The target is a cupin 2 conserved barrel domain-containing protein from the Patescibacteria group, possibly a single domain of it: MKLHKKFNHDLPGVHVWGERGEVDIRINFGTFRAGEVFHPDPKHYHNDRTTYFCVLDGMLIVEVEGKEIIVNQDAMLEVSSMEVYRTIGVGGQGCIFVVIGSHNKPSRIVVEN

The starting binder is an antibody Fv with a heavy and a light chain: VH: EVQLQQSGPELVKPGASVKMSCKASGYTLTSYDIHWVKQKPGQGLEWIGYIDPKNGNTKYNEKFKGKATLTSDKSSSTAYMELSSLTSEDSAVYYCARGQSFQYWGQGTLVTVSA VL: DIVMTQSPATLSVTPGDRVSLSCRASQSIGLYLHWYRQKSHESPRLLIKYVNVRMSGIPSRFSGSGSGSDFTLSINSVEPEDVGVYYCQNVDLESSTFGSGTKLEIK

The two are predicted to dock like this:
């Protein structure tokens, strides 16, 4: 067994569980309190990865193919490969969330506009 | 910057049709739905419907089926609404707006149907 | 179909007052509720989306709350520039409905 420590993500307030090559799936963990600034992702997709958004508390807003989707405790959002998405906001009372990628290899393809 | 620029005011006779435009700039038209909203003078906002410019799919408020027709043209980055069989009840300002949370609005097109 | 009911229809206040604008849906709409302000001769302006997400550039005196079918827009110290008509909106992936509006006036 291995205990994987978290480390910082590019996005403020987000952490990663396990290094590339050490963990088979991608796990991002975000914690935002009320009033904390959320920095939206650029638009992107993966040609070979499914991404799951799970909210433990509050509300996360994800844009998928130009549609805004609220994610809260009632559901998990699944984003398929080739779908263009980005995380655009958290609720005004904050959010605690986990984002899971089906693999942990570099695969993000940024899209303009 | 994202902008939606609408066509100018229209003065039309009852029974005629009018087609107005909403030109998008600062982003790719096919990335987001375009919604249309009616506002009669001194009255509230009424949702007409939307078009998905990527594929041409539309959804209409039942009240406006048969009245409004939504189209778009990718090459000119423009969405259109045509109103048919005009009556005085169609006299209003018509707005276009982008997305599902209407952050970006056009300036409105005034349609006046003279009896 | 969903009906969005706003109350009061008109609200007359003094600058500095704390005010609350009510919006009720005829059935549960979850968190799919937006607030707009429209000033005379202008397009509506999105203030708050999804109940409580304040848009960039909107002063912190504006806040939203509620869930399900009952929602409130609060202004904790009204300023003269806040005059206008406030609309709530239910919108989901398929359709949209606006409320009837609340006119905010300064005495």

The site centers on the target's stretch from Met59 to Ile70, where hydrophobic and charged side chains mix, along with Lys43 and residues near Gly92. Binder residues are marked heavy or light, numbered sequentially along each chain; all others are the target's. Every complex here is modeled, so structures and outcomes are predictions, not measurements. Each variant is built on the running best and compared with it.

## Light 49

What does light K49F, in the framework, do?

It is predicted to strengthen binding and becomes the running best. Light Lys49 forms a salt bridge with Glu68, whereas phenylalanine packs against Ile88. Light Val53 shifts toward Val90, and heavy Lys54 loses its salt bridge to Glu65. The new hydrophobic contact may outweigh the lost charge pairs.

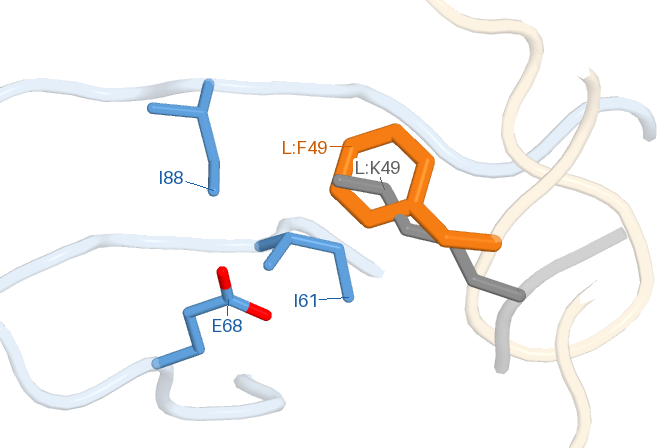
Light K49F beside Ile61, Glu68 and Ile88, with the old side chain gray, the new one orange and target residues blue. Each close-up shows one of several predicted models, with close polar atoms joined by dashes; the text follows the consensus of the predictions, so the two can differ.

## Heavy 32

How does heavy Y32W, in CDR-H1, fare?

It comes out far behind in the prediction. Heavy Tyr32 hydrogen-bonds to Lys43 and Glu63 and rests against Glu63 and Gly66. With tryptophan, no reliable binding arrangement emerges, perhaps because the larger ring lacks tyrosine's hydroxyl.

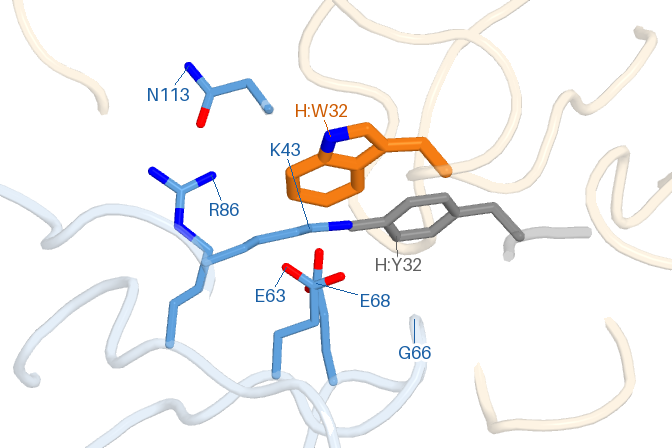
Heavy Y32W near Lys43, Glu63 and Gly66.

## Heavy 32, light 31 and 52

What if heavy Y32W joins light L31K in CDR-L1 and light N52D in CDR-L2?

The combination is expected to hurt greatly, and its placement is uncertain. In the running best, light Leu31 touches Ile70 and light Asn52 bonds to Gly92's backbone. Tryptophan alone already causes such a loss, so this says little about the light substitutions.

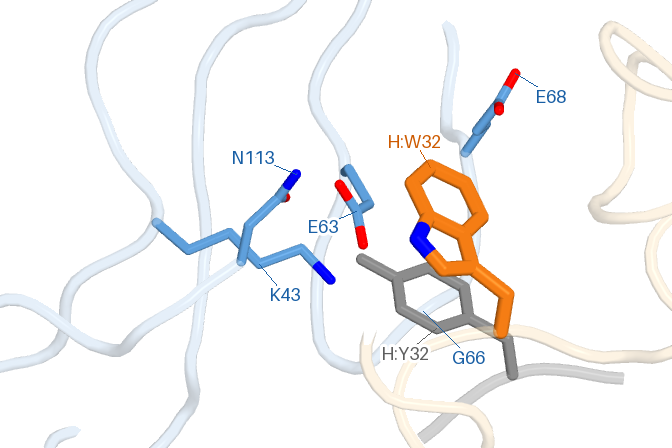
Heavy Y32W, from the combined variant, near Lys43, Glu63 and Gly66.

## Light 52

And light N52D by itself?

Predicted binding is essentially unchanged, so the running best stands. Aspartate has nearly the shape of asparagine and keeps the same hydrogen bonding and packing with Gly92.

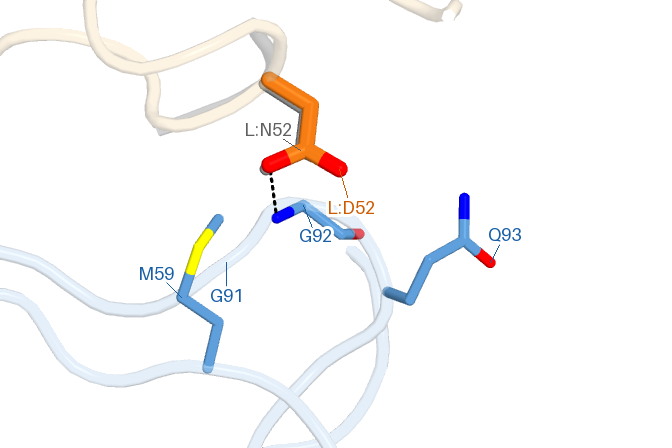
Light N52D beside Gly91, Gly92 and Gln93.

## Heavy 100

What follows from shortening a CDR-H3 side chain with heavy Q100N?

This is predicted to weaken binding. Like glutamine, asparagine lies against Glu68 and bonds to its backbone. However, heavy Tyr32 loses its hydrogen bond to Lys43, so the cost may be indirect.

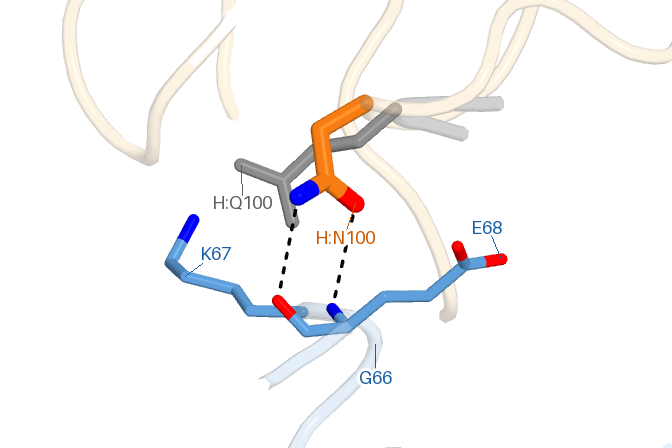
Heavy Q100N beside Gly66, Lys67 and Glu68.

## Light 32 and 52

How does light Y32K, in CDR-L1, do alongside light N52D?

The pair falls far behind in the prediction, with no dependable fit. Light Tyr32 packs against Ile70 in the running best. Since N52D alone is neutral, suspicion falls on the lysine or the pairing, at least in this background.

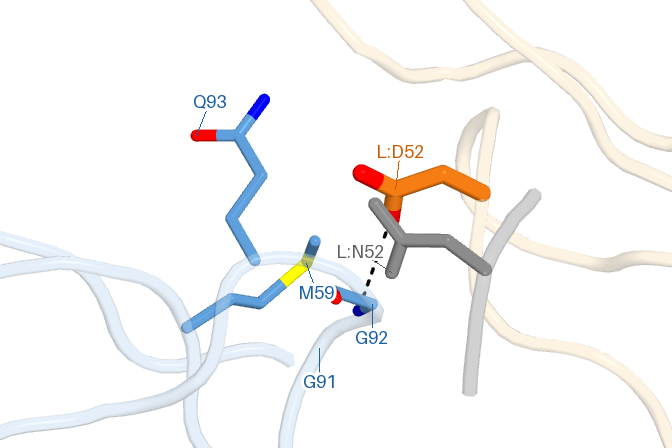
Light N52D, from the paired variant, near Gly91, Gly92 and Gln93.

## Heavy 101

What happens with heavy S101G, in CDR-H3?

It is predicted to weaken binding sharply. Heavy Ser101 hydrogen-bonds to Glu68, and with glycine the complex cannot be modeled convincingly. Losing the hydroxyl, loosening the loop, or both could be responsible.

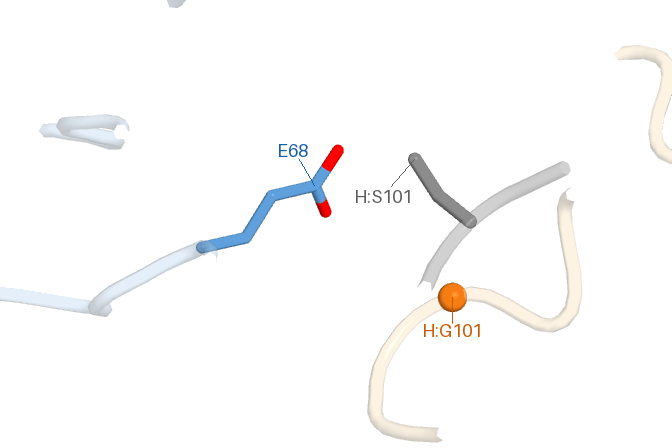
Heavy S101G beside Glu68.

## Heavy 100, light 49 and 52

What about heavy Q100N, light N52D and the reversion light F49K together?

They come out ahead in the prediction, and all are carried forward. Light Lys49 trades the Ile88 contact for its original salt bridge with Glu68. Heavy Asn100 keeps its backbone bond and adds packing on Lys67, heavy Ser101 packs against Glu68, and light Tyr50 regains Met59. Light Asp52 still bonds to Gly92, though no longer backbone to backbone.

No single substitution earns the credit. Earlier comparisons favor glutamine and phenylalanine, so these positions seem to depend on one another.

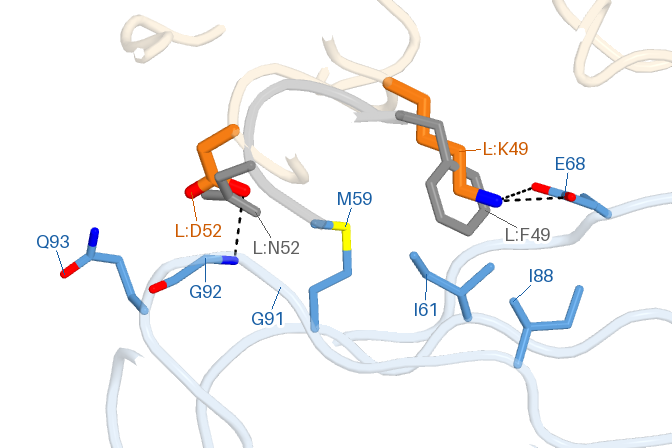
Light N52D and light F49K near Glu68, Ile88 and Gly92.

## Light 31, 50 and 93

What is the effect of light L31I, Y50V and L93N, one in each light CDR?

They are expected to hurt badly, leaving the arrangement unresolved. In the running best, light Leu31 touches Ile70 and light Leu93 touches Lys67, while light Tyr50 spans Met59, Ile61, Glu68 and Ile70 and hydrogen-bonds to Glu68. Valine has neither that reach nor a hydroxyl, making it a likely but unproven cause.

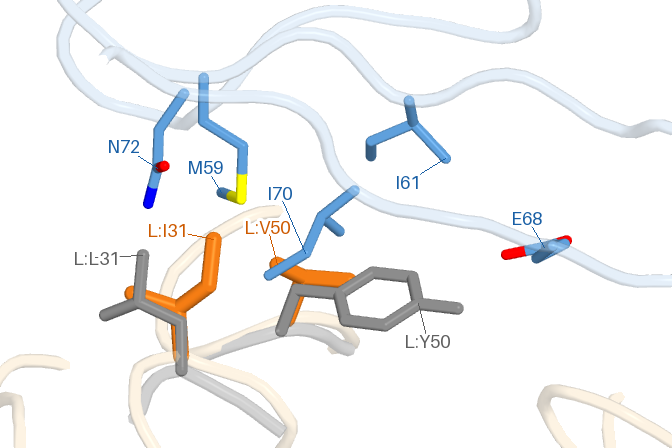
Light Y50V and light L31I, laid onto the earlier design's pose, near Met59, Ile61, Glu68 and Ile70.

## Heavy 32, light 49 and 52

How do heavy Y32W, light K49W and light D52Y fare together?

The prediction puts them far behind, without a trustworthy placement. Bulky rings replace the residues that bond to Lys43, Glu63, Glu68 and Gly92. Heavy Y32W may be enough to explain this, so the others cannot be judged.

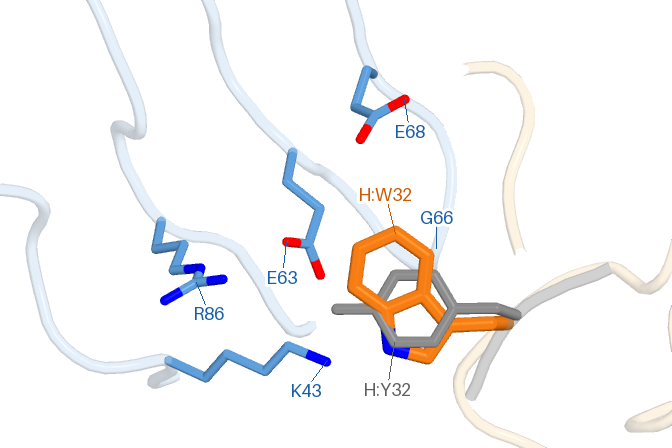
Heavy Y32W, from this combination, near Lys43, Glu63 and Arg86.

## Light 31 and 32

What do light L31K and light Y32K do as a pair?

They are predicted to strengthen binding and join the running best. Both old side chains pack against Ile70. Now light Lys31 lies against Met59, and light Lys32 only grazes Ile70. Positive charge might suit this glutamate-rich site, but no new salt bridge appears, and the contacts do not explain the gain. Each lysine appears earlier in a poor variant, so context evidently matters.

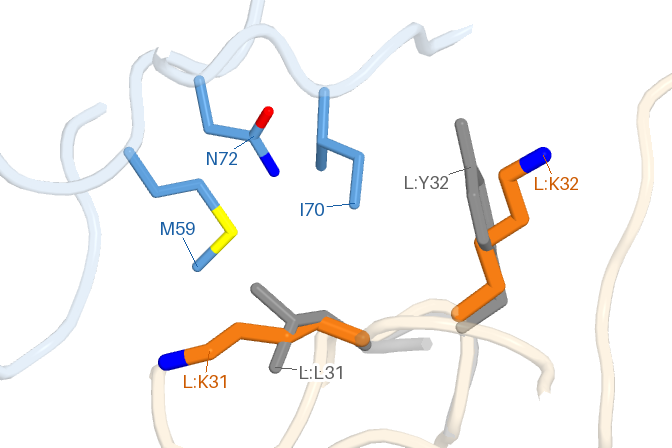
Light L31K and light Y32K near Met59, Ile70 and Asn72.

## Heavy 32, light 52 and 93

What comes of heavy Y32Q with light D52G and light L93A?

A large loss of binding is predicted, and no clear arrangement survives. The side chains facing Lys43 and Glu63, Gly92, and Lys67 all shrink at once. Glutamine may lack the tyrosine's reach and flat surface, but its share cannot be separated.

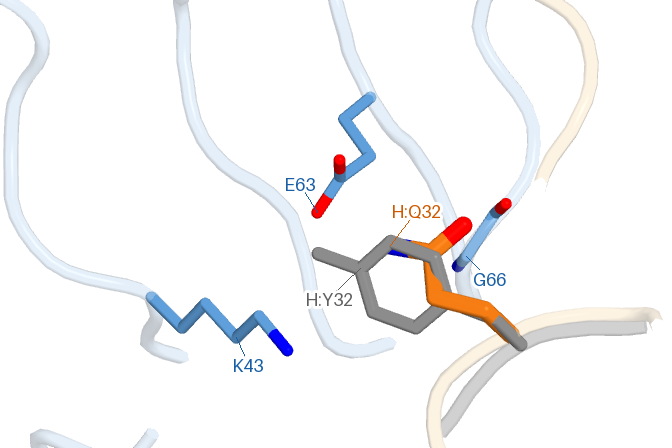
Heavy Y32Q, laid onto the earlier design's pose, near Lys43, Glu63 and Gly66.

## Light 52 again

How does light D52E compare?

It is expected to hurt. Glutamate still touches Gly92 and reaches Met59, but the hydrogen bond to Gly92's backbone disappears. Since asparagine and aspartate both make that bond, length seems to matter more than charge.

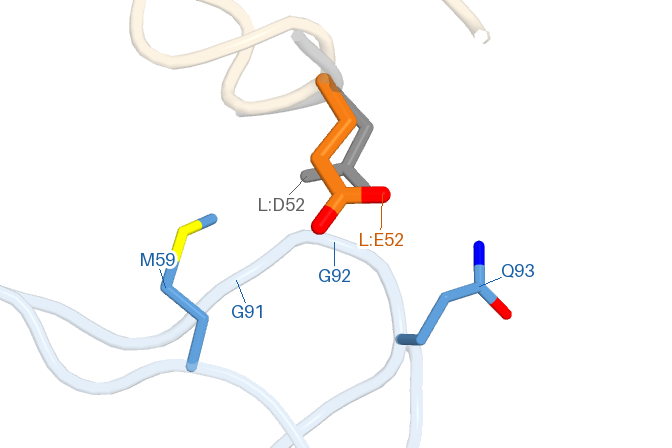
Light D52E beside Met59 and Gly92.

## Light 50

What does light Y50H, in CDR-L2, do?

It comes out behind in the prediction. Histidine retains the hydrogen bond to Glu68 and contact with Met59, Ile61 and Ile70, but stops packing against Glu68, which light Lys49 takes over. The smaller, more polar ring probably covers this patch less well.

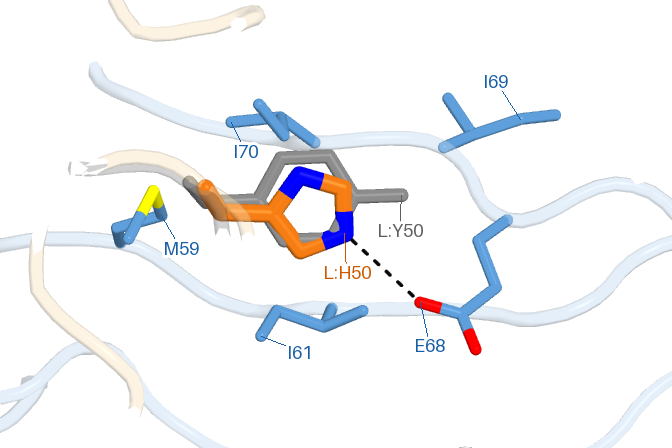
Light Y50H among Met59, Ile61, Glu68 and Ile70.

## Heavy 32 and 100

What about heavy Y32W with heavy N100Y?

The pair is predicted to weaken binding severely, and its position is unreliable. It replaces both the tyrosine that bonds to Lys43 and Glu63 and the asparagine that bonds to Glu68's backbone. The result matches every other Y32W variant, leaving N100Y's own effect unknown.

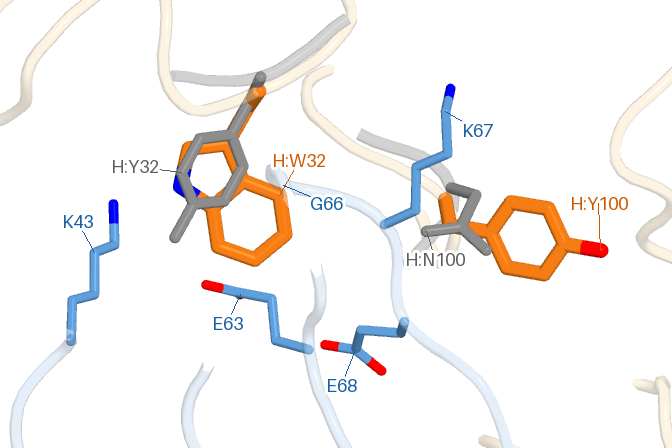
Heavy Y32W and heavy N100Y, laid onto the earlier design's pose, near Lys43, Glu63, Lys67 and Glu68.

## Heavy 99 and 100, light 31

How do heavy G99S and N100Q, in CDR-H3, fare with light K31D?

They come out far behind in the prediction. Heavy Ser99 brushes Gly66, where glycine makes no lasting contact. Heavy Gln100 keeps the backbone bond to Glu68 but loses asparagine's packing, and light Asp31 only skims Met59 and Ile70. Heavy Tyr32, heavy Ser101 and light Leu93 also lose packing. A shifted loop or the charge reversal could contribute.

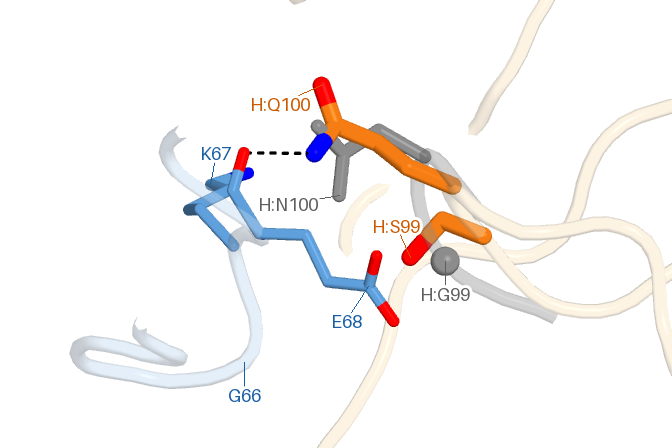
Heavy N100Q and heavy G99S beside Gly66, Lys67 and Glu68.

## What the target wants

The overall best carries heavy Q100N and light L31K, Y32K and N52D. It is predicted to bind far more strongly than the start, with a confidently modeled interface.

Its sequence is: VH: EVQLQQSGPELVKPGASVKMSCKASGYTLTSYDIHWVKQKPGQGLEWIGYIDPKNGNTKYNEKFKGKATLTSDKSSSTAYMELSSLTSEDSAVYYCARGNSFQYWGQGTLVTVSA VL: DIVMTQSPATLSVTPGDRVSLSCRASQSIGKKLHWYRQKSHESPRLLIKYVDVRMSGIPSRFSGSGSGSDFTLSINSVEPEDVGVYYCQNVDLESSTFGSGTKLEIK

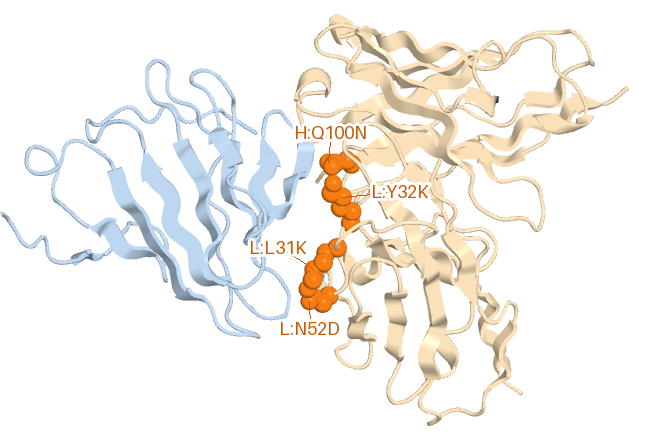
The final complex, with the target pale blue, the binder pale orange and side chains that differ from the start as orange spheres.

The predictions favor tyrosine at heavy 32, bonding to Lys43 and Glu63, and at light 50, covering Met59, Ile61 and Ile70. They favor surrounding Glu68 with that light tyrosine, heavy Ser101, an amide at heavy 100 and light Lys49, although phenylalanine there comes out ahead in the starting background. Light 52 suits a short polar side chain, aspartate or asparagine, against Gly92's backbone. Lysines at light 31 and 32 help as a pair in the later background. Heavy Asp33 and Lys54 form salt bridges with Lys67 and Glu65, but are never varied.

The predictions argue against replacing heavy Tyr32, especially with tryptophan, shrinking light Tyr50, putting glycine at heavy 101, or lengthening light 52 to glutamate.